# Fitting a minibinder to a PadR family regulator

A phenylalanine in the target's N-terminal loop lay against both helices of a 68-residue minibinder, at the edge of a site that mixed hydrophobic and charged side chains. The target was a PadR family transcriptional regulator from a Thermoplasmatales archaeon.

Target sequence: MFEDKDLKIKEAIKLMLLNCIKERKMHGYALMKKISEERGKKTSTGVIYPMLAELEEDGLIKSEKDKQNKKFYKLTIKGLRYLNRRKEKLKEITEHMNKIREFEKMGAGQLRDALRTAFIKFDILNEKQKKRISKILKNASKEIRYIVEFGE

Starting binder: DEEEERIVRRARSAIAALKLVYFDPDEEEPDGEEGIDRAFNRAWYDALSEGVVASARRQLAAVRRRRQ

The two are predicted to dock like this:
């Protein structure tokens, strides 16, 4: 039901790019940094520049040179119409991304990274280390479930 | 039904957001430690997306019960 009709990452990033350019004209590098900030994940110029080229080919944006001969992008009328038809979807995606980033930032991301490290190095952990980690994990799970179900 | 459509649409948006946070477009399958990192992100995404689907299913069931 939900997976077959999911918006692809590429198309979602293109919508995010259009929205950034709508706010103000921007250079490609600034767009890359803005998208990386919004996703909470590095998004290289190798990902962004091909997408900008596709958006320009489709007539949704156009590139121009500033006084320093640096390329920047502007939204076309066609691009504004395309974005406006999808603005509620983009707003919902952005709200969910913000919630996920907040969840990661409150410690869930650090916990995931710690678990990954423990798994990669599992064969070099002694039994005392394994028992200590196990107790931490079981207690954390119990306390989190309690807070979610019964806490304030 | 507009309420059911809204529930589905919001769930799809949440799943799209999870994909945006945890994955890159068009990445090849890495091996070694990078492959393990990808597997952890995938498992994390799977757990979170299952939660989104479960929540949407409960909401749909509640809506349908109210219409009996």

All structures and effects described here were computed by structure prediction, and none was measured. Each design was made from, and compared with, the best binder so far, called the working design.

## 1. K19I/P25H

When K19I/P25H was introduced, the predicted verdict was impaired binding. Binder K19 had formed a salt bridge with target D6, while P25, in the loop after the first helix, had rested against target I9, K10, I13, V47 and M51. The variant could not be placed reliably, so either the lost charge or a polar ring in that largely hydrophobic patch might have been responsible.

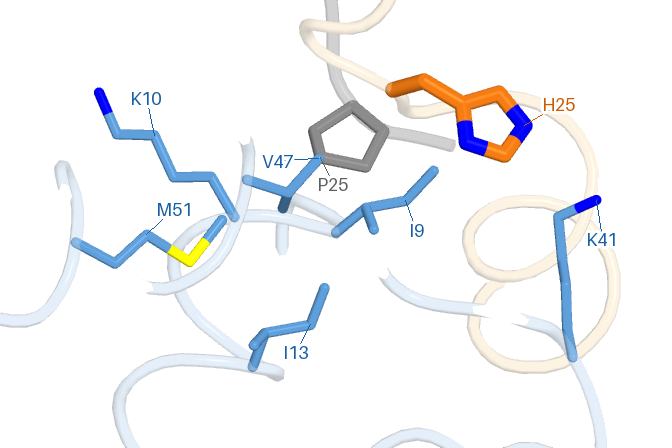
P25H, overlaid on the earlier pose, with the old side chain gray, the new one orange and target residues including I9, I13, V47 and M51 blue. Only one of the repeated predictions is pictured each time, with dashes for its possible hydrogen bonds; the text goes by what most predictions agree on, which may be fewer bonds.

## 2. S13A

S13A matched the working design in predicted binding. The serine had hydrogen-bonded to target E92, whereas alanine lay against E92 and I93. A little nonpolar contact may have offset the lost bond, and the substitution was set aside.

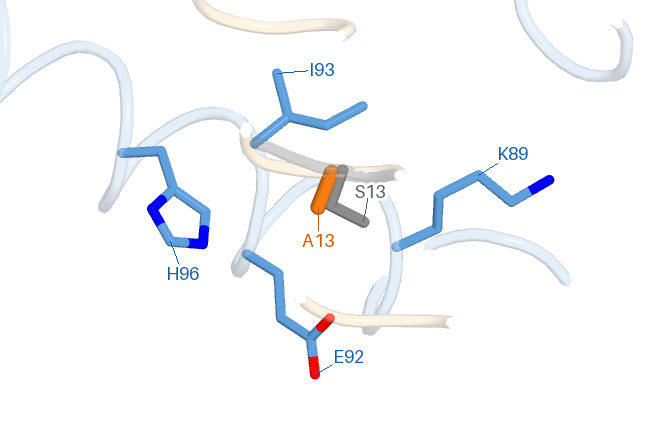
S13A beside target K89, E92, I93 and H96.

## 3. W44F

With W44F, computed affinity held. Phenylalanine on the second helix kept tryptophan's contacts with target A108 and R112 but could not hydrogen-bond to E104. That bond seemed dispensable, or was balanced by a new one from binder N41 to target R112. Tryptophan stayed.

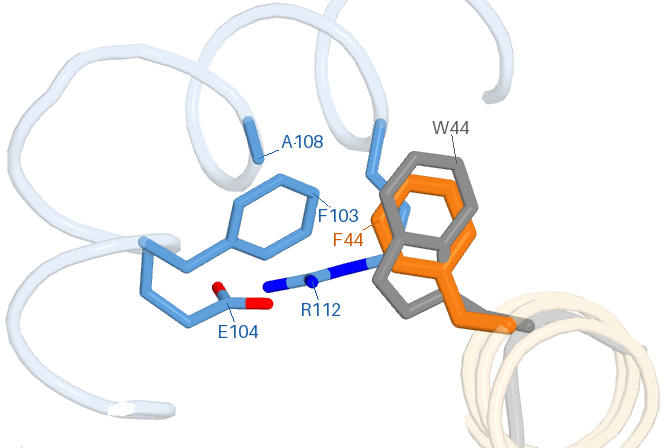
W44F with target F103, E104, A108 and R112.

## 4. L20W

Modelled binding by the L20W variant trailed that of the working design. Leucine had nestled among target I9, A12, M16 and M97, its backbone hydrogen-bonded to R39. No dependable pose emerged, but tryptophan was plausibly too bulky for this pocket.

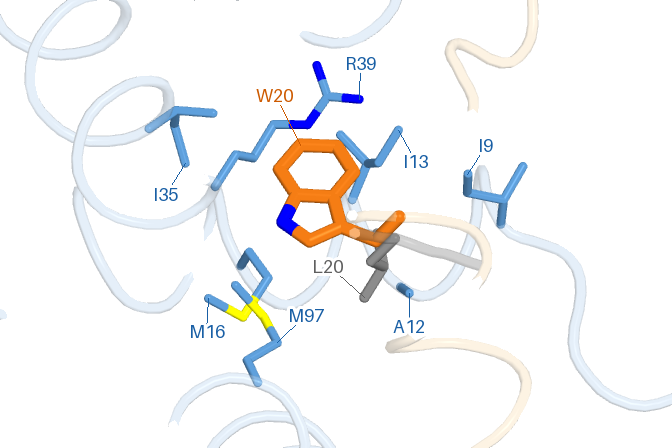
L20W among target I9, A12, M16, R39 and M97.

## 5. R12E

For R12E, the prediction was no change in affinity. Arginine had leaned on target K5, and glutamate touched F2 instead. Tolerance of a charge reversal suggested that the positive charge mattered little here, though arginine was retained.

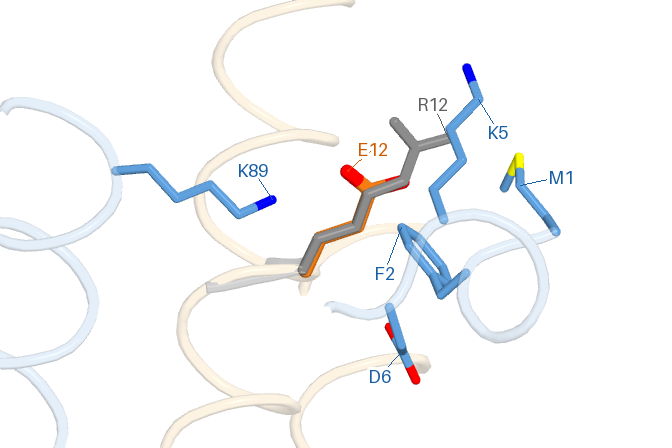
R12E near target F2, K5 and D6.

## 6. A11L

Introducing A11L severely impaired predicted binding. The alanine had sat directly against target F2, which binder V8, I15, V53 and A56 also surrounded. Leucine probably took up room the ring needed, although the variant's placement was too uncertain to show this.

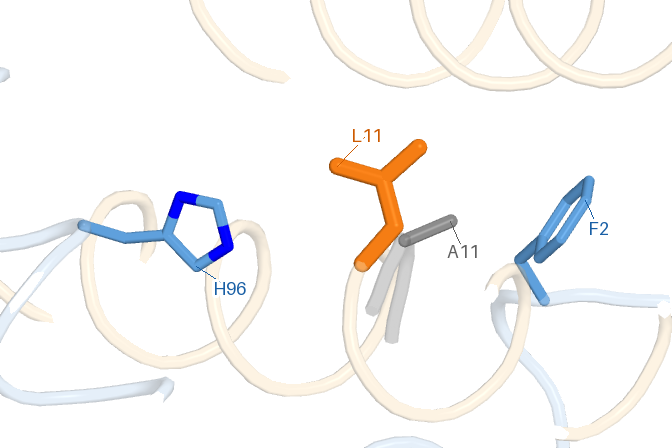
A11L, overlaid on the earlier pose, with target F2 and H96.

## 7. L20K/D26A

The pair L20K/D26A was predicted to underperform the working design by a wide margin. Binder L20 had filled a hydrophobic pocket, while D26 had only grazed target K10. Burying a charge was the likelier problem, but the substitutions came together and gave no trustworthy pose.

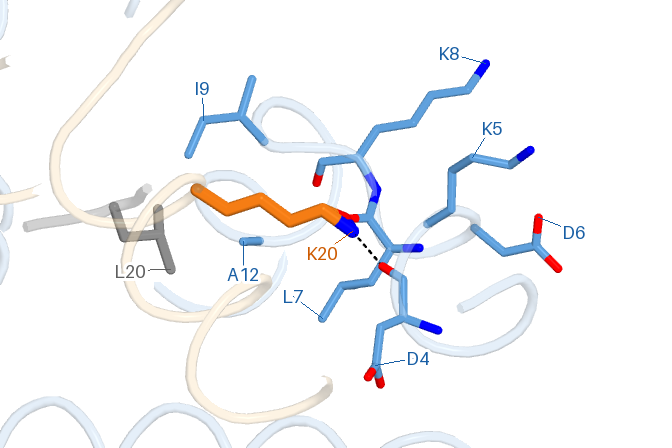
L20K with the target's D4 to I9 stretch and A12.

## 8. D24G

After D24G, expected affinity stayed about level. Glycine gave up salt bridges to target R39 and K41, and binder P25 lost much of its packing. New backbone hydrogen bonds linking binder V21 and F23 to target K41 may have compensated. The substitution was not kept.

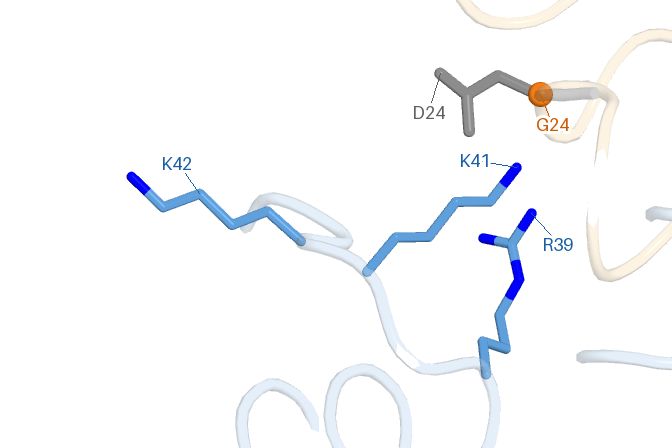
D24G beside target R39, K41 and K42.

## 9. L20R/P25N

Predicted binding by L20R/P25N fell far behind that of the working design. Both substitutions put polar groups where nonpolar ones had met the target, around M16 and M97 for leucine and I13 and M51 for proline. Stripping water from such groups is costly, a possible explanation that no reliable pose was available to support.

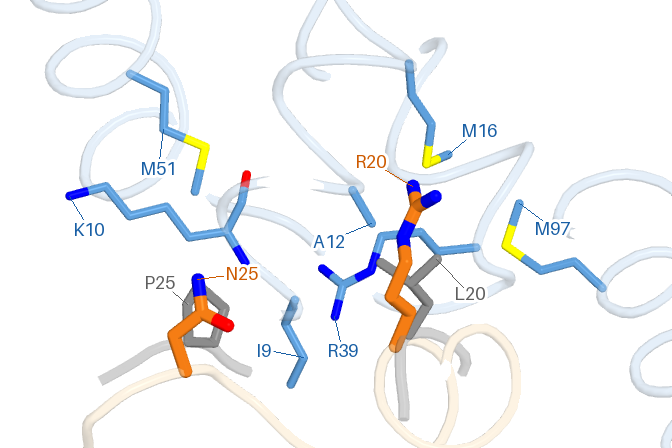
L20R/P25N, overlaid on the earlier pose, with target I9, M16, M51 and M97.

## 10. F23L

For F23L, the predicted outcome was a large gain of affinity. Both residues made the same backbone hydrogen bond to target R39. Elsewhere, binder K19 gained a hydrogen bond to the backbone of target L7, while L20 lost target I9 and D24 lost its salt bridge to target R39. These shifts did not explain so large an effect. The variant became the working design.

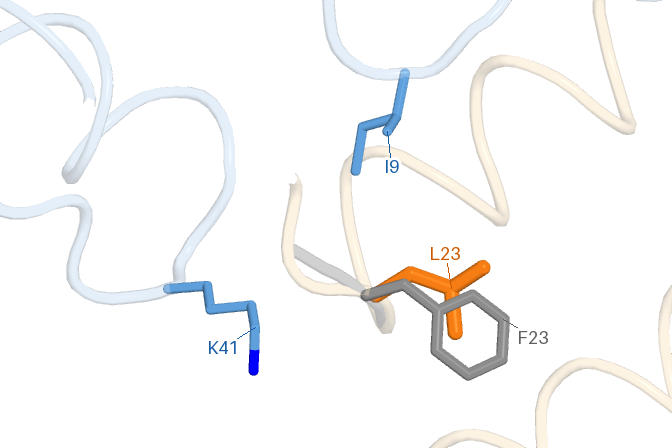
F23L with target I9 and K41.

## 11. A17Y/P25W

Once A17Y/P25W was introduced, computed binding was greatly impaired. Binder A17 had fitted against target H96 and M97, and P25 against I9, I13, V47 and M51. A large aromatic could have crowded either site, but the variant had no credible placement to indicate which.

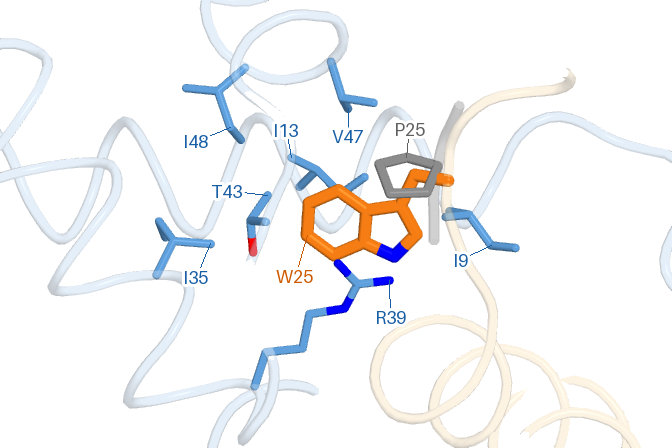
P25W near target I9, I13, R39 and V47.

## 12. R10Q/S13A

R10Q/S13A outperformed the working design in predicted binding. Arginine had only brushed target E92 and H96 in that design, whereas glutamine, whose amide can both donate and accept, hydrogen-bonded to each. Alanine again met target E92 and I93. S13A alone had been neutral, which pointed toward glutamine, although that comparison predated F23L. Both substitutions were carried forward.

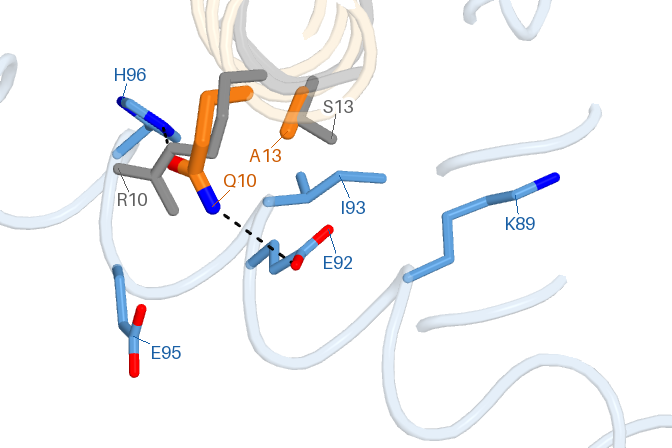
R10Q/S13A facing target E92, I93 and H96.

## 13. A16M/D24E

As a result of A16M/D24E, modelled affinity increased. Alanine had reached only target I93, but the long, flexible methionine also met L7, K8, I9 and A12. Glutamate preserved the salt bridge to target K41, and binder K19 traded its hydrogen bond to target L7 for a salt bridge with E3. Fuller hydrophobic packing was a reasonable explanation, though neither substitution was tested alone. Both entered the working design.

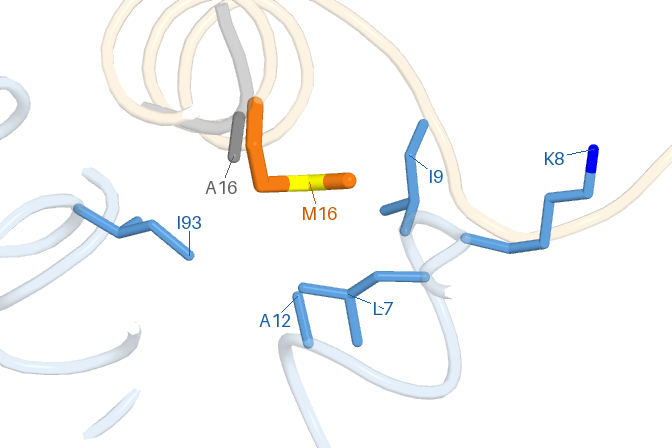
A16M among target L7, K8, I9, A12 and I93.

## 14. V53K

Predicted binding by V53K resembled that of the working design. Lysine still touched target F2 and added a salt bridge with E3. Ion pairs open to water often contribute little, as may have happened here, and valine stayed.

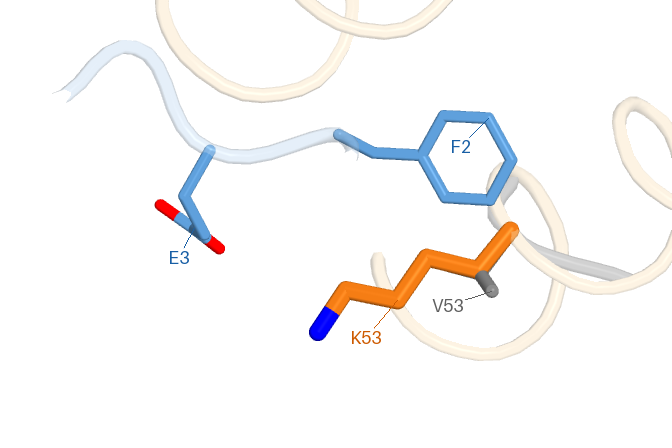
V53K beside target F2 and E3.

## 15. L23A/P25L

For L23A/P25L, the prediction was a loss of affinity. Alanine kept the backbone bond to target R39 but no longer reached I9. Leucine at position 25 exchanged target K10 and M51 for R39 and V47. Either thinner packing or the loss of proline's rigidity could have accounted for the decline.

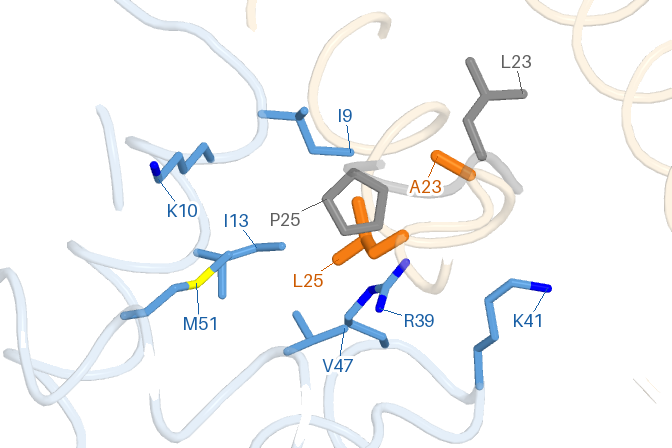
L23A/P25L with target I9, I13, R39, V47 and M51.

## 16. V8I/L20K

With V8I/L20K introduced, the computed verdict was much weaker binding. Isoleucine only skimmed target F2, where valine had made firm contact. Lysine remained among target A12, M16 and M97 but lost I13. As in design 7, a charge in this nonpolar pocket was suspect, though V8I may have contributed.

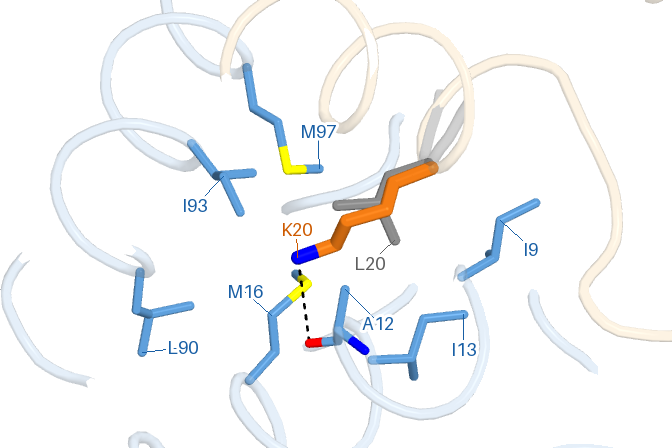
L20K among target A12, I13, M16 and M97.

## 17. Y22D/E24L

Y22D/E24L stood far below the working design in predicted binding. Tyrosine had lain against target I100, E104 and R112 and hydrogen-bonded to E104, whereas the short aspartate made only glancing contact with R39 and K41. Leucine removed the salt bridge to target K41. Since design 8 had tolerated losing that bridge, the missing tyrosine seemed the likelier cause, though it was not isolated.

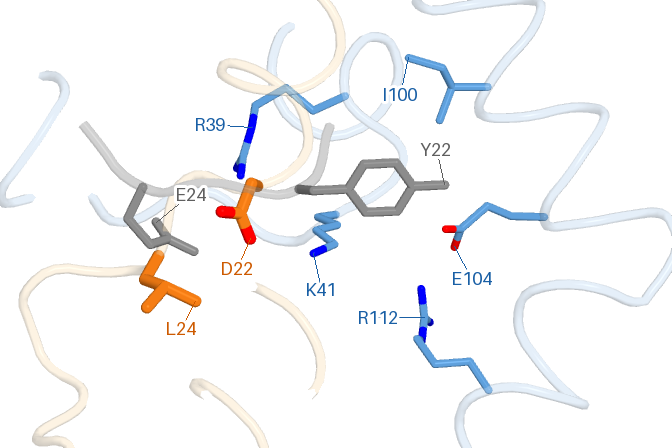
Y22D/E24L with target R39, K41, I100, E104 and R112.

## 18. I15Y/L23W

Following I15Y/L23W, expected affinity dropped sharply. Position 15 left target F2 for M1 and E3. Tryptophan still touched target I9, but its backbone bond moved from R39 to K41, and binder P25 lost target I9 and I13. Either larger ring may have disturbed a close fit.

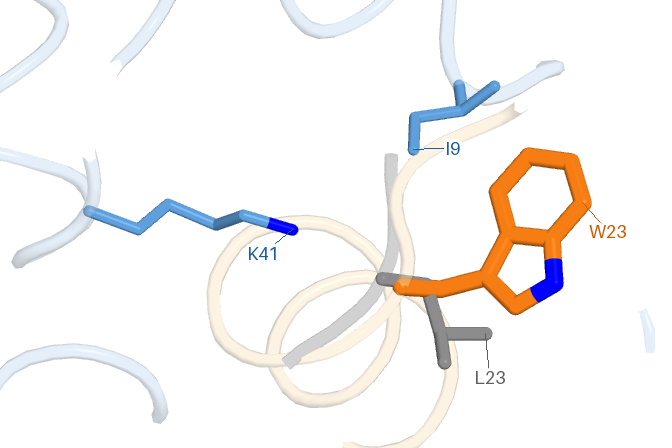
L23W beside target I9 and K41.

## 19. M16Q/L23Y

Modelled binding by M16Q/L23Y lagged far behind that of the working design. Glutamine kept target L7 and I93 but lost K8, I9 and A12, and tyrosine also lost I9. Binder I15 and K19 let go of target F2 and E3, respectively. Both new side chains were more polar and may have suited the surface around target I9 poorly.

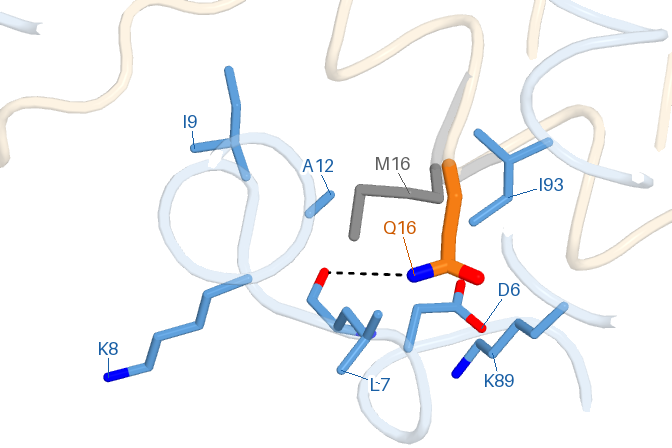
M16Q with target L7, K8, I9, A12 and I93.

## What the target wanted from a binder

The best overall was design 13, R10Q/S13A/A16M/F23L/D24E, with a confidently modelled interface and far better predicted binding than the start.

Final binder: DEEEERIVRQARAAIMALKLVYLEPDEEEPDGEEGIDRAFNRAWYDALSEGVVASARRQLAAVRRRRQ

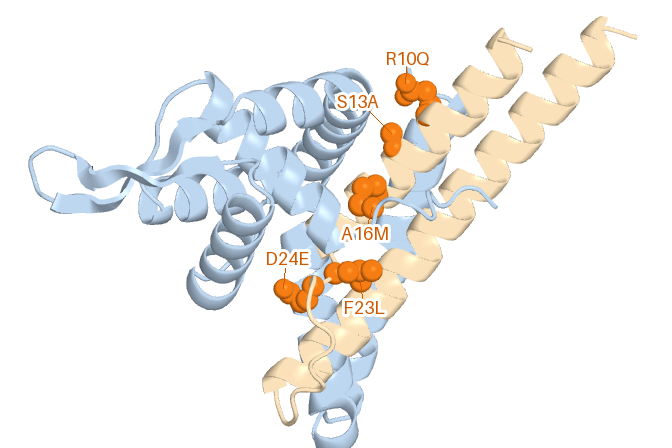
The final complex, with the target pale blue, the binder pale orange and side chains that differ from the start as orange spheres.

The predictions favored nonpolar, nonaromatic side chains at binder positions 16, 20, 23 and 25 (methionine, two leucines and proline), covering the target surface formed by I9, A12, I13, M16 and M51. Leucine at 23 gave the clearest single gain. They also favored a snug enclosure for target F2, with a small A11 flanked by binder V8 and I15.

Among polar contacts, the preferred design paired binder Q10 with target E92 and H96, and binder Y22 with target E104. Binder positions 12, 13, 24, 44 and 53 tolerated the single substitutions tried, even when salt bridges came or went.

The predictions argued against leucine at 11 and tryptophan at 20. On the weaker evidence of paired substitutions, they also disfavored a positive charge at 20, glutamine at 16, tryptophan or tyrosine at 23, and the replacements tried for Y22 and P25.